# Fitting a helical minibinder to an archaeal IclR-type domain

The site on this archaeal HTH iclR-type domain-containing protein is largely helical, with leucine, isoleucine and phenylalanine side chains lying among polar and charged ones. A binder has to cover the greasy surface without burying polar groups that find no partner. All structures and effects on binding described here were computed, not measured, and may be mistaken.

Target sequence: MEPSQILENLFDNKILKIIKHFLKNEDKEYYLREVSRHTRVSPASTYRILNKLYAMDLLLMREIKTMKLYKLNINKNVEFIKSIMEIDVLQYFIENILRIPNIEEILLLGQKGKSKSNVLLLGTNIDVASLKLIIAEIKQKYDYTINQMSLSKEQYEQMSSMGLYPGSKKVLYKRV

Starting binder sequence: SDEEDEKAVEKAIKFFKELSGGGATDKEAEDVAEILRFVIKKFDFKDAEYMLENLLQPAKLLLGLMSI

The two are predicted to dock like this:
């Protein structure tokens, strides 16, 4: 189980939303009302959580007149939080599709993009409908596009011998 | 070694439970342990003393965030 998934069980969803908001824009400062609006956490809850995160040295705060501005405090504690909240979407995809029968090998075609990847699944009678459901869920949750193609090993070897997959390939999974 | 890693995690979990005053459930402690094991692998700590010291602060942070 990915650490980020464990955190969803361990922490209040409101705390996770606020922490994630700051992590997306590490250099930006925000007023309380902006954090509340961006995360859709109530102002009262936002106030409590911001004060606690500041007391824990996870946020910096400065006052301009009567208004408080909050910013992520780049330190060892924040780097720890970043490391456990980071998710490898492609690894998450692989882990979720291994329950689909007959997947023998998964290849990354070309380079992993910031928001998309092209994958080739090798196997016979792979349930493509189930793959598409998982891909749609990942797109919805992480805004990450996975373009998949499924072939038998025989089909792949034939097409590869004809030069149809000339780019770089990386094995992401191979059944023993 | 994996055995040294597990001993460090066990010490950090004991510390976490003491800080919680016994308020942490067994499930919560297991979740924290799994996160600490991930931290060990990700940061590739060089020795057991440094590893243990660097796990105690993460454990304290997790407890603080859980209590909000």

The 68-residue binder met the target mainly through its second and third helices. Each variant was made from the best design so far and compared with it.

## 1. I35P and L61E

Binder Ile35, in helix 2, lay against target Ile6, Leu7 and Ile84, while Leu61, in helix 3, touched target Leu58, Asn77 and Phe80. Replacing them with proline and glutamate was expected to hurt badly. No reliable binding arrangement emerged. Proline can disrupt a helix and glutamate is costly to bury, so either could have been responsible.

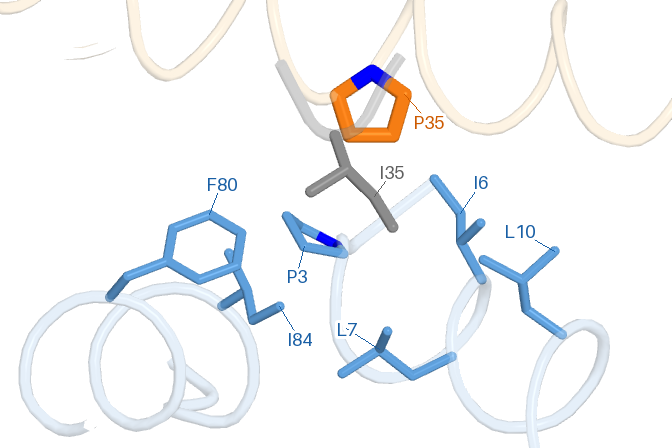
I35P overlaid on the earlier pose near target Ile6, Leu7 and Ile84, with the old side chain gray, the new one orange and target residues blue. These views use one predicted model apiece and draw its polar contacts as dashes; a bond that most other predictions lack is treated as absent in the text.

## 2. D31N

Binder Asp31, in helix 2, rested on target Ile6 and Leu10. Its neutral counterpart, asparagine, was expected to hurt, and left the binder's placement uncertain. The shape was nearly unchanged, so the charge may have mattered, although the contacts showed no charged partner to explain this.

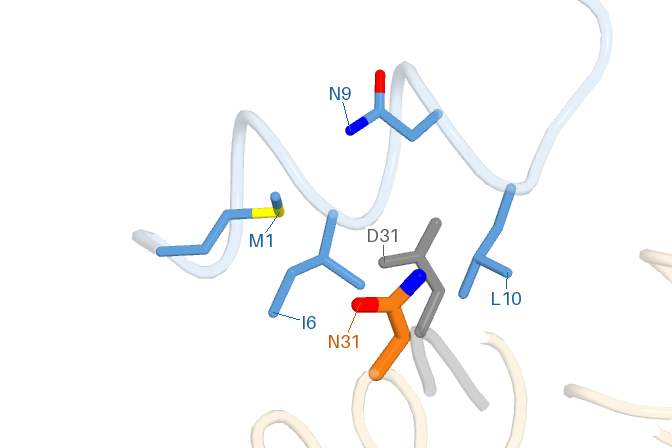
D31N with target Ile6, Asn9 and Leu10.

## 3. M66Q

Near the end of helix 3, binder Met66 covered target Leu10 and Phe11. Glutamine here was expected to hurt severely, and the complex could not be modelled with confidence. Glutamine has a similar reach, but its polar amide was probably a poor substitute for methionine's thioether against these hydrocarbon side chains.

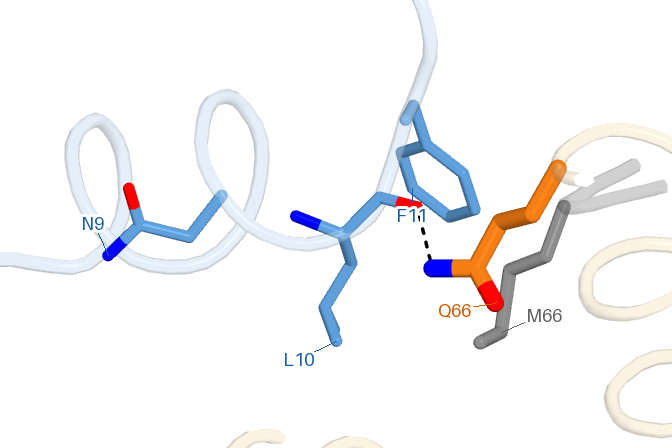
M66Q with target Asn9, Leu10 and Phe11.

## 4. A29V and P58Y

Binder Ala29, in helix 2, had no lasting contact with the target, and Pro58, in helix 3, touched target Phe80. Valine and tyrosine at these positions were expected to help greatly, and this became the best design so far.

Val29 also made no lasting contact, Tyr58 lay against Phe80, and binder Gln57 gained a hydrogen bond to target Asn77. Removing proline restores a backbone NH, which may have let helix 3 settle better. Val29 could have contributed through the binder's own packing, and the two changes were not tested separately. Both were carried forward.

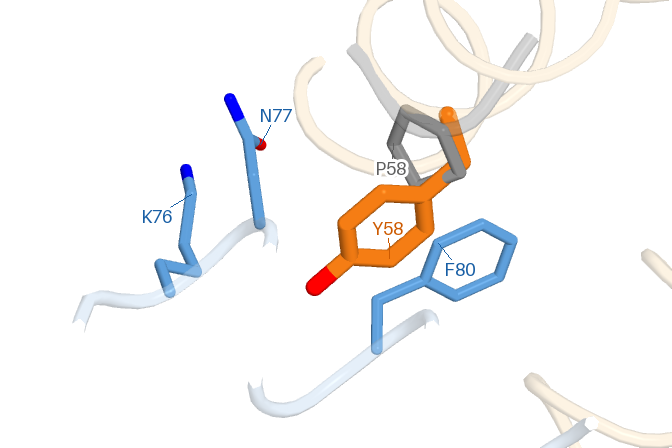
P58Y with target Lys76, Asn77 and Phe80.

## 5. D31E

Binder Asp31, next to target Ile6 and Leu10, was lengthened to glutamate. This was expected to hurt considerably, and no dependable pose was found. Keeping the charge was therefore not enough. Together with D31N, the result suggested a need for a side chain both short and acidic, for reasons the contacts left unclear.

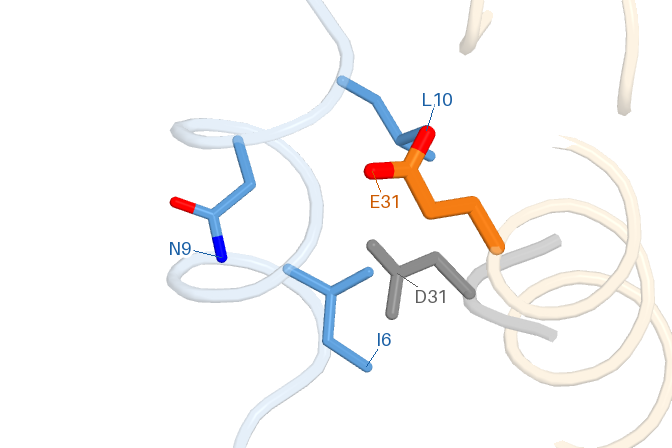
D31E overlaid on the earlier pose near target Ile6, Asn9 and Leu10.

## 6. L65Y

In helix 3, binder Leu65 sat among target Phe11, Ile19, Met56, Leu58 and Ile81. A tyrosine was expected to hurt greatly. The binder no longer had a well-defined placement, perhaps because the rigid ring was too large for this hydrophobic pocket, which also offered little to a hydroxyl.

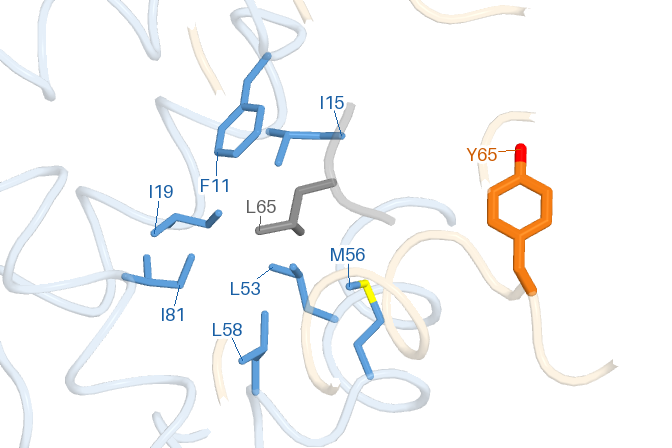
L65Y overlaid on the earlier pose among target Phe11, Ile19, Met56, Leu58 and Ile81.

## 7. N54H and M66Q

Binder Asn54, in helix 3, hydrogen-bonded to target Lys76, and Met66 lay on target Leu10 and Phe11. Histidine and glutamine in their place were expected to hurt badly, giving no trustworthy complex. M66Q had already been very damaging alone, so little could be learned about histidine.

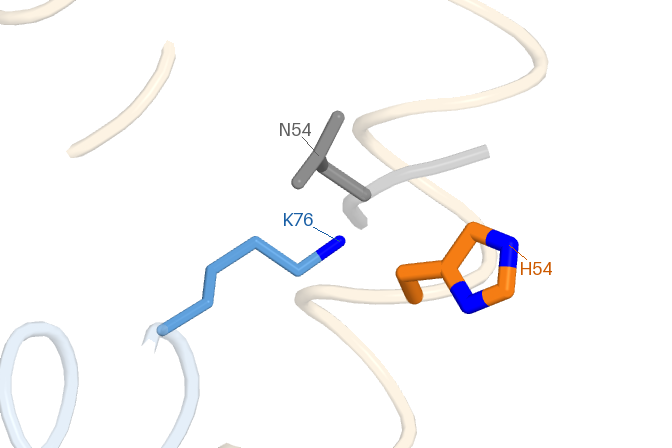
N54H overlaid on the earlier pose beside target Lys76.

## 8. E28N and L61F

Binder Glu28, in helix 2, touched target Leu10, while Leu61 nestled against target Leu58, Asn77, Phe80 and Ile81. The change to asparagine and phenylalanine was expected to hurt a great deal, and the pose became doubtful. The ring may have crowded the space around position 61, but the shorter, uncharged residue at 28 could also have been at fault.

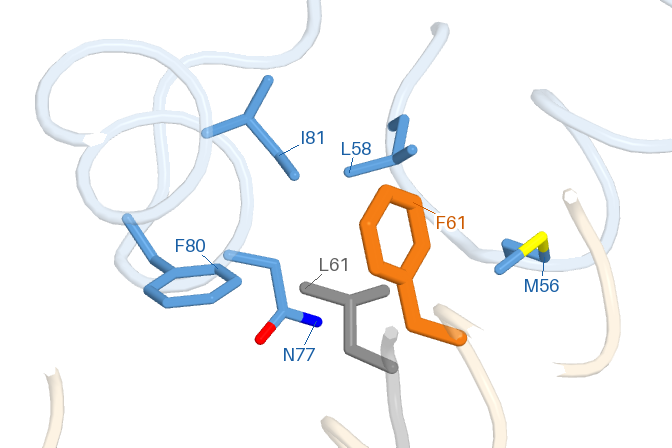
L61F with target Leu58, Asn77, Phe80 and Ile81.

## 9. F38H

From helix 2, binder Phe38 spanned target Pro3 and Ile84. Histidine was expected to hurt severely. The binder shifted, and His38 kept no consistent contact with the target. Binder Lys42 also left target Ser83, and Leu65 left target Ile19. A smaller, more polar ring apparently could not hold this end of the interface in place.

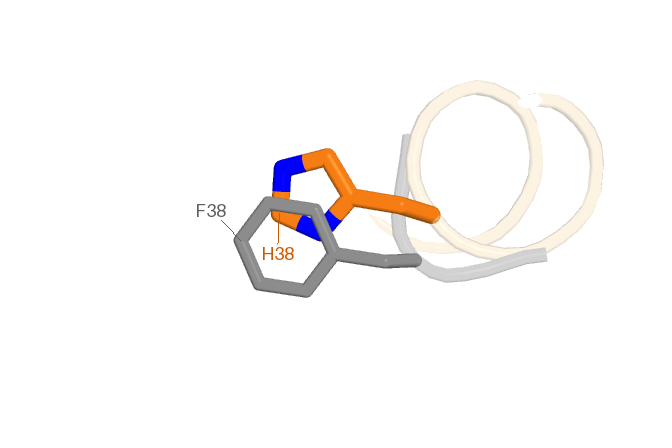
F38H with the old binder overlaid on the new pose, and no target residue near enough to be drawn.

## 10. Q57E and L62A

In helix 3, binder Gln57 hydrogen-bonded to target Lys76 and Asn77, and Leu62 touched target Phe11 and Phe80. Substituting glutamate and alanine was expected to hurt greatly. No convincing pose remained. Glutamate lacks glutamine's hydrogen-bond donor and alanine lacks leucine's bulk, but this variant could not apportion the loss.

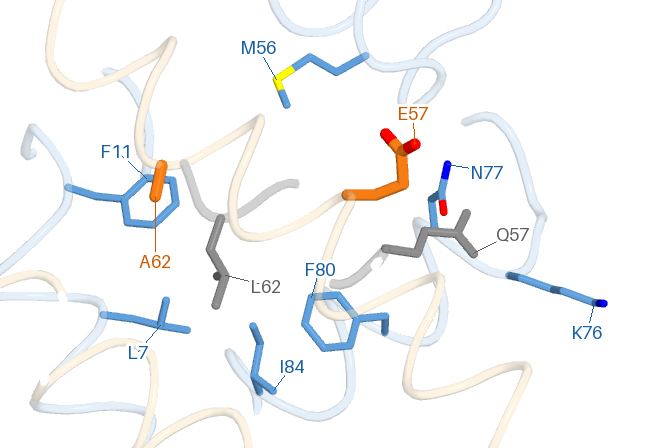
Q57E and L62A with target Phe11, Lys76, Asn77 and Phe80.

## 11. L62A

Binder Leu62, which bridged target Phe11 and Phe80, was cut back to alanine alone. This was expected to hurt badly, again leaving the placement unresolved. A methyl group probably left a gap beside the aromatic rings. That could account for the previous result, so the effect of Q57E remained unknown.

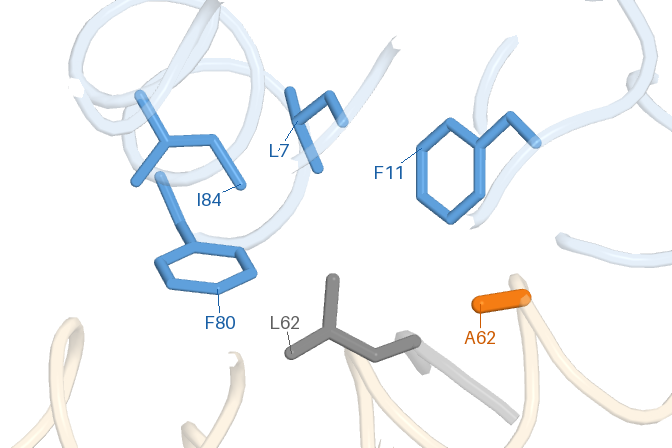
L62A overlaid on the earlier pose near target Leu7, Phe11, Phe80 and Ile84.

## 12. I35L

Binder Ile35 was in contact with target Ile6, Leu7, Phe80 and Ile84. Its isomer leucine was expected to make little difference, and the change was not kept. Leu35 touched target Pro3 and Ile6 instead. Binder Gln57 added packing against target Asn77, while Leu65 lost target Ile19. The position seemed to tolerate different branching when size and hydrophobicity were preserved.

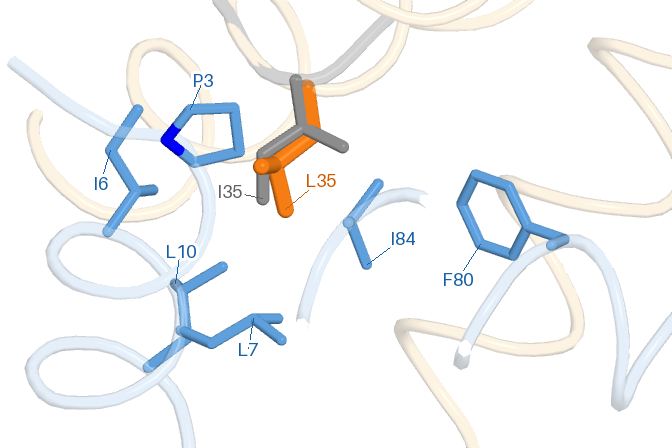
I35L with target Pro3, Ile6, Leu7, Phe80 and Ile84.

## 13. Y58N and M66G

Binder Tyr58 leaned on target Phe80, and Met66 on target Leu10 and Phe11. Asparagine and glycine here were expected to hurt considerably, and no credible complex was obtained. Glycine removed the methionine side chain and tends to loosen helices, while asparagine put a polar group by Phe80. Either could have done the damage.

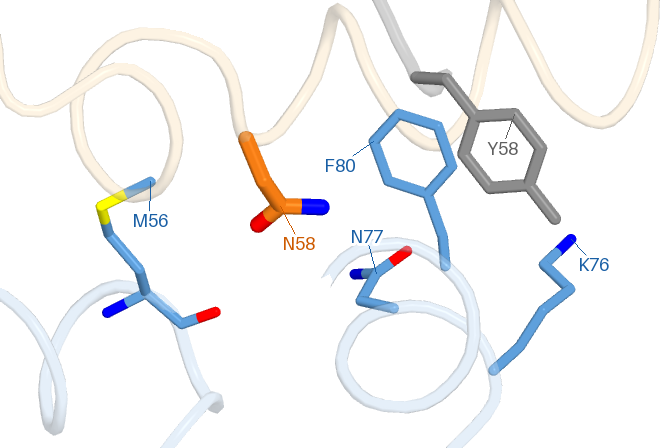
Y58N overlaid on the earlier pose near target Lys76, Asn77 and Phe80.

## 14. K42D and L61N

Binder Lys42, in helix 2, touched target Ser83 and formed a salt bridge with target Glu86. Leu61 lay against target Leu58, Asn77, Phe80 and Ile81. Changing them to aspartate and asparagine was expected to hurt severely, and the pose could not be trusted. Repulsion from Glu86 and burial of a polar amide were both plausible causes.

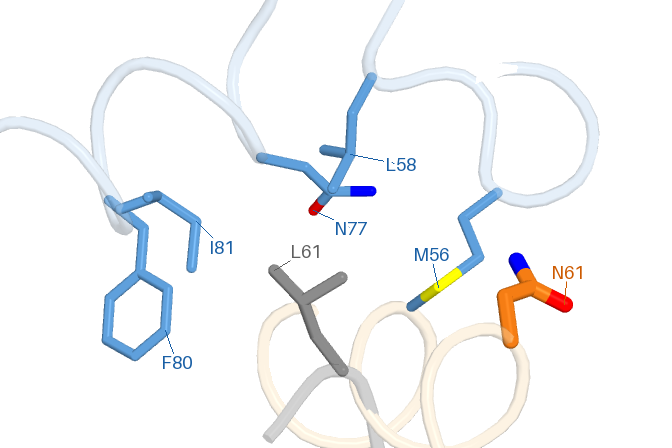
L61N overlaid on the earlier pose among target Leu58, Asn77, Phe80 and Ile81.

## 15. K42F

Binder Lys42, the partner of target Ser83 and Glu86, became phenylalanine. The change was expected to hurt greatly, with no clear binding arrangement. An aromatic ring cannot form a salt bridge, and this polar edge probably suited a flexible, positively charged side chain better.

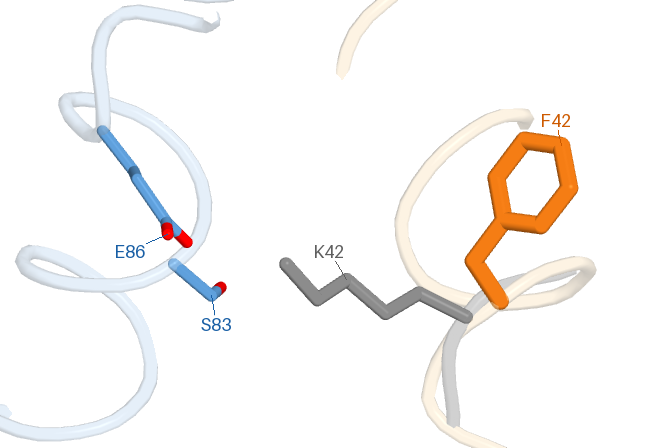
K42F overlaid on the earlier pose beside target Ser83 and Glu86.

## 16. F38L

Binder Phe38, lying on target Pro3 and Ile84, was replaced by leucine. This was expected to hurt badly. The binder moved, and Leu38 reached only Pro3. Binder Lys42 lost target Ser83, Leu65 lost target Ile19, and the hydrogen bond from Gln57 to target Asn77 disappeared. Since neither histidine nor leucine sufficed, the position seemed to need both breadth and a nonpolar surface.

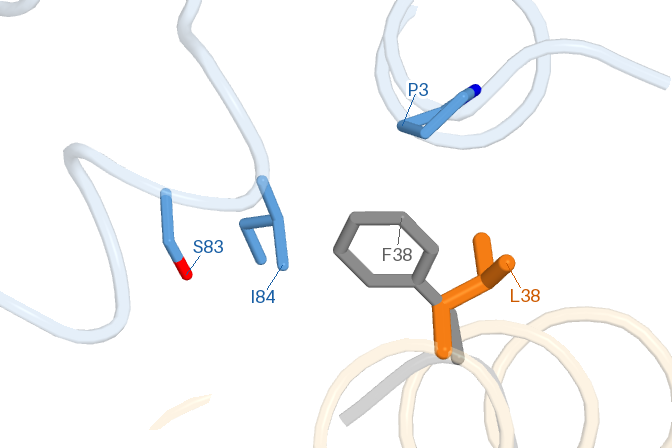
F38L with target Pro3, Ser83 and Ile84.

## 17. Q57L and L65F

Binder Gln57 hydrogen-bonded to target Lys76 and Asn77, and Leu65 filled the pocket of target Phe11, Ile19, Met56, Leu58 and Ile81. Leucine at 57 with phenylalanine at 65 was expected to hurt a great deal. The placement became unreliable. As with L65Y, a ring may have overfilled the pocket, but the lost hydrogen bonding at 57 was another possible cause.

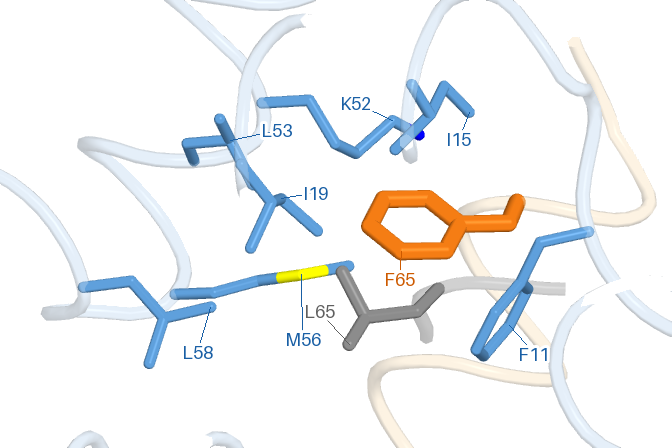
L65F with target Phe11, Ile19, Met56 and Leu58.

## 18. Y58V

Binder Tyr58, resting on target Phe80, was reduced to valine. This was expected to help, and the change was kept.

Val58 still touched Phe80, and helix 2 gained contacts: binder Phe38 with target Ser83, Val39 with target Ile84, and Phe43 with target Phe80. Binder Leu61 and Leu62 both lost contact with Phe80. A compact side chain may have let the helices repack around that ring. The earlier gain evidently did not depend on an aromatic residue at 58.

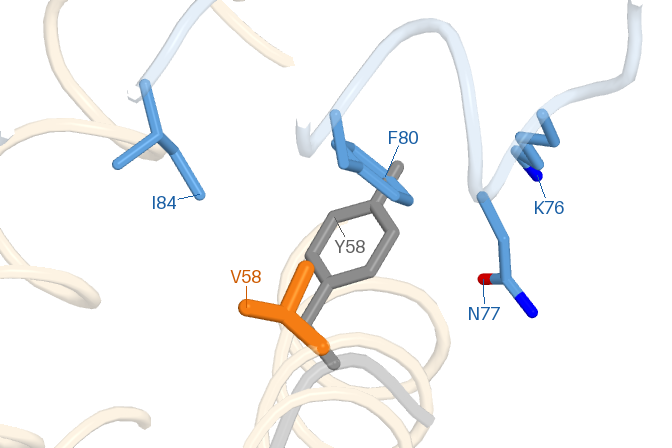
Y58V with target Lys76, Asn77, Phe80 and Ile84.

## What this target wants from a binder

The best design overall was variant 18, which differed from the start by A29V and P58V. It was predicted to bind far better than the starting design, and its interface was modelled with confidence.

Final binder sequence: SDEEDEKAVEKAIKFFKELSGGGATDKEVEDVAEILRFVIKKFDFKDAEYMLENLLQVAKLLLGLMSI

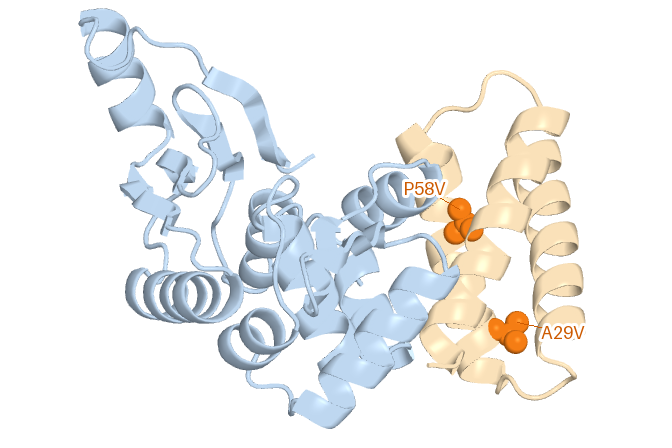
The final complex, with the target pale blue, the binder pale orange and the side chains changed by A29V and P58V as orange spheres.

On binder helix 3, the predictions favored fitted, nonaromatic hydrophobic side chains: Leu62 against target Phe11, Met66 over target Leu10 and Phe11, and Leu65 in the pocket around target Ile19 and Met56. At position 58, beside target Phe80, valine was preferred to tyrosine. Leu61 also looked worth keeping, as did the hydrogen bonds from Asn54 and Gln57 to target Lys76 and Asn77, although none of these residues was changed alone.

On helix 2, they favored phenylalanine at 38 across target Pro3 and Ile84, isoleucine or leucine at 35 against target Ile6, and aspartate at 31 by target Ile6 and Leu10. Lysine was preferred at 42 beside target Ser83, though its salt bridge to target Glu86 was absent from the final model.

The predictions argued against trimming binder Leu62 or Phe38, putting polar groups at 38 or 66, altering Asp31 even conservatively, and placing rings at 42 or 65. Proline within either contact helix was also suspect, on the less direct evidence of paired changes.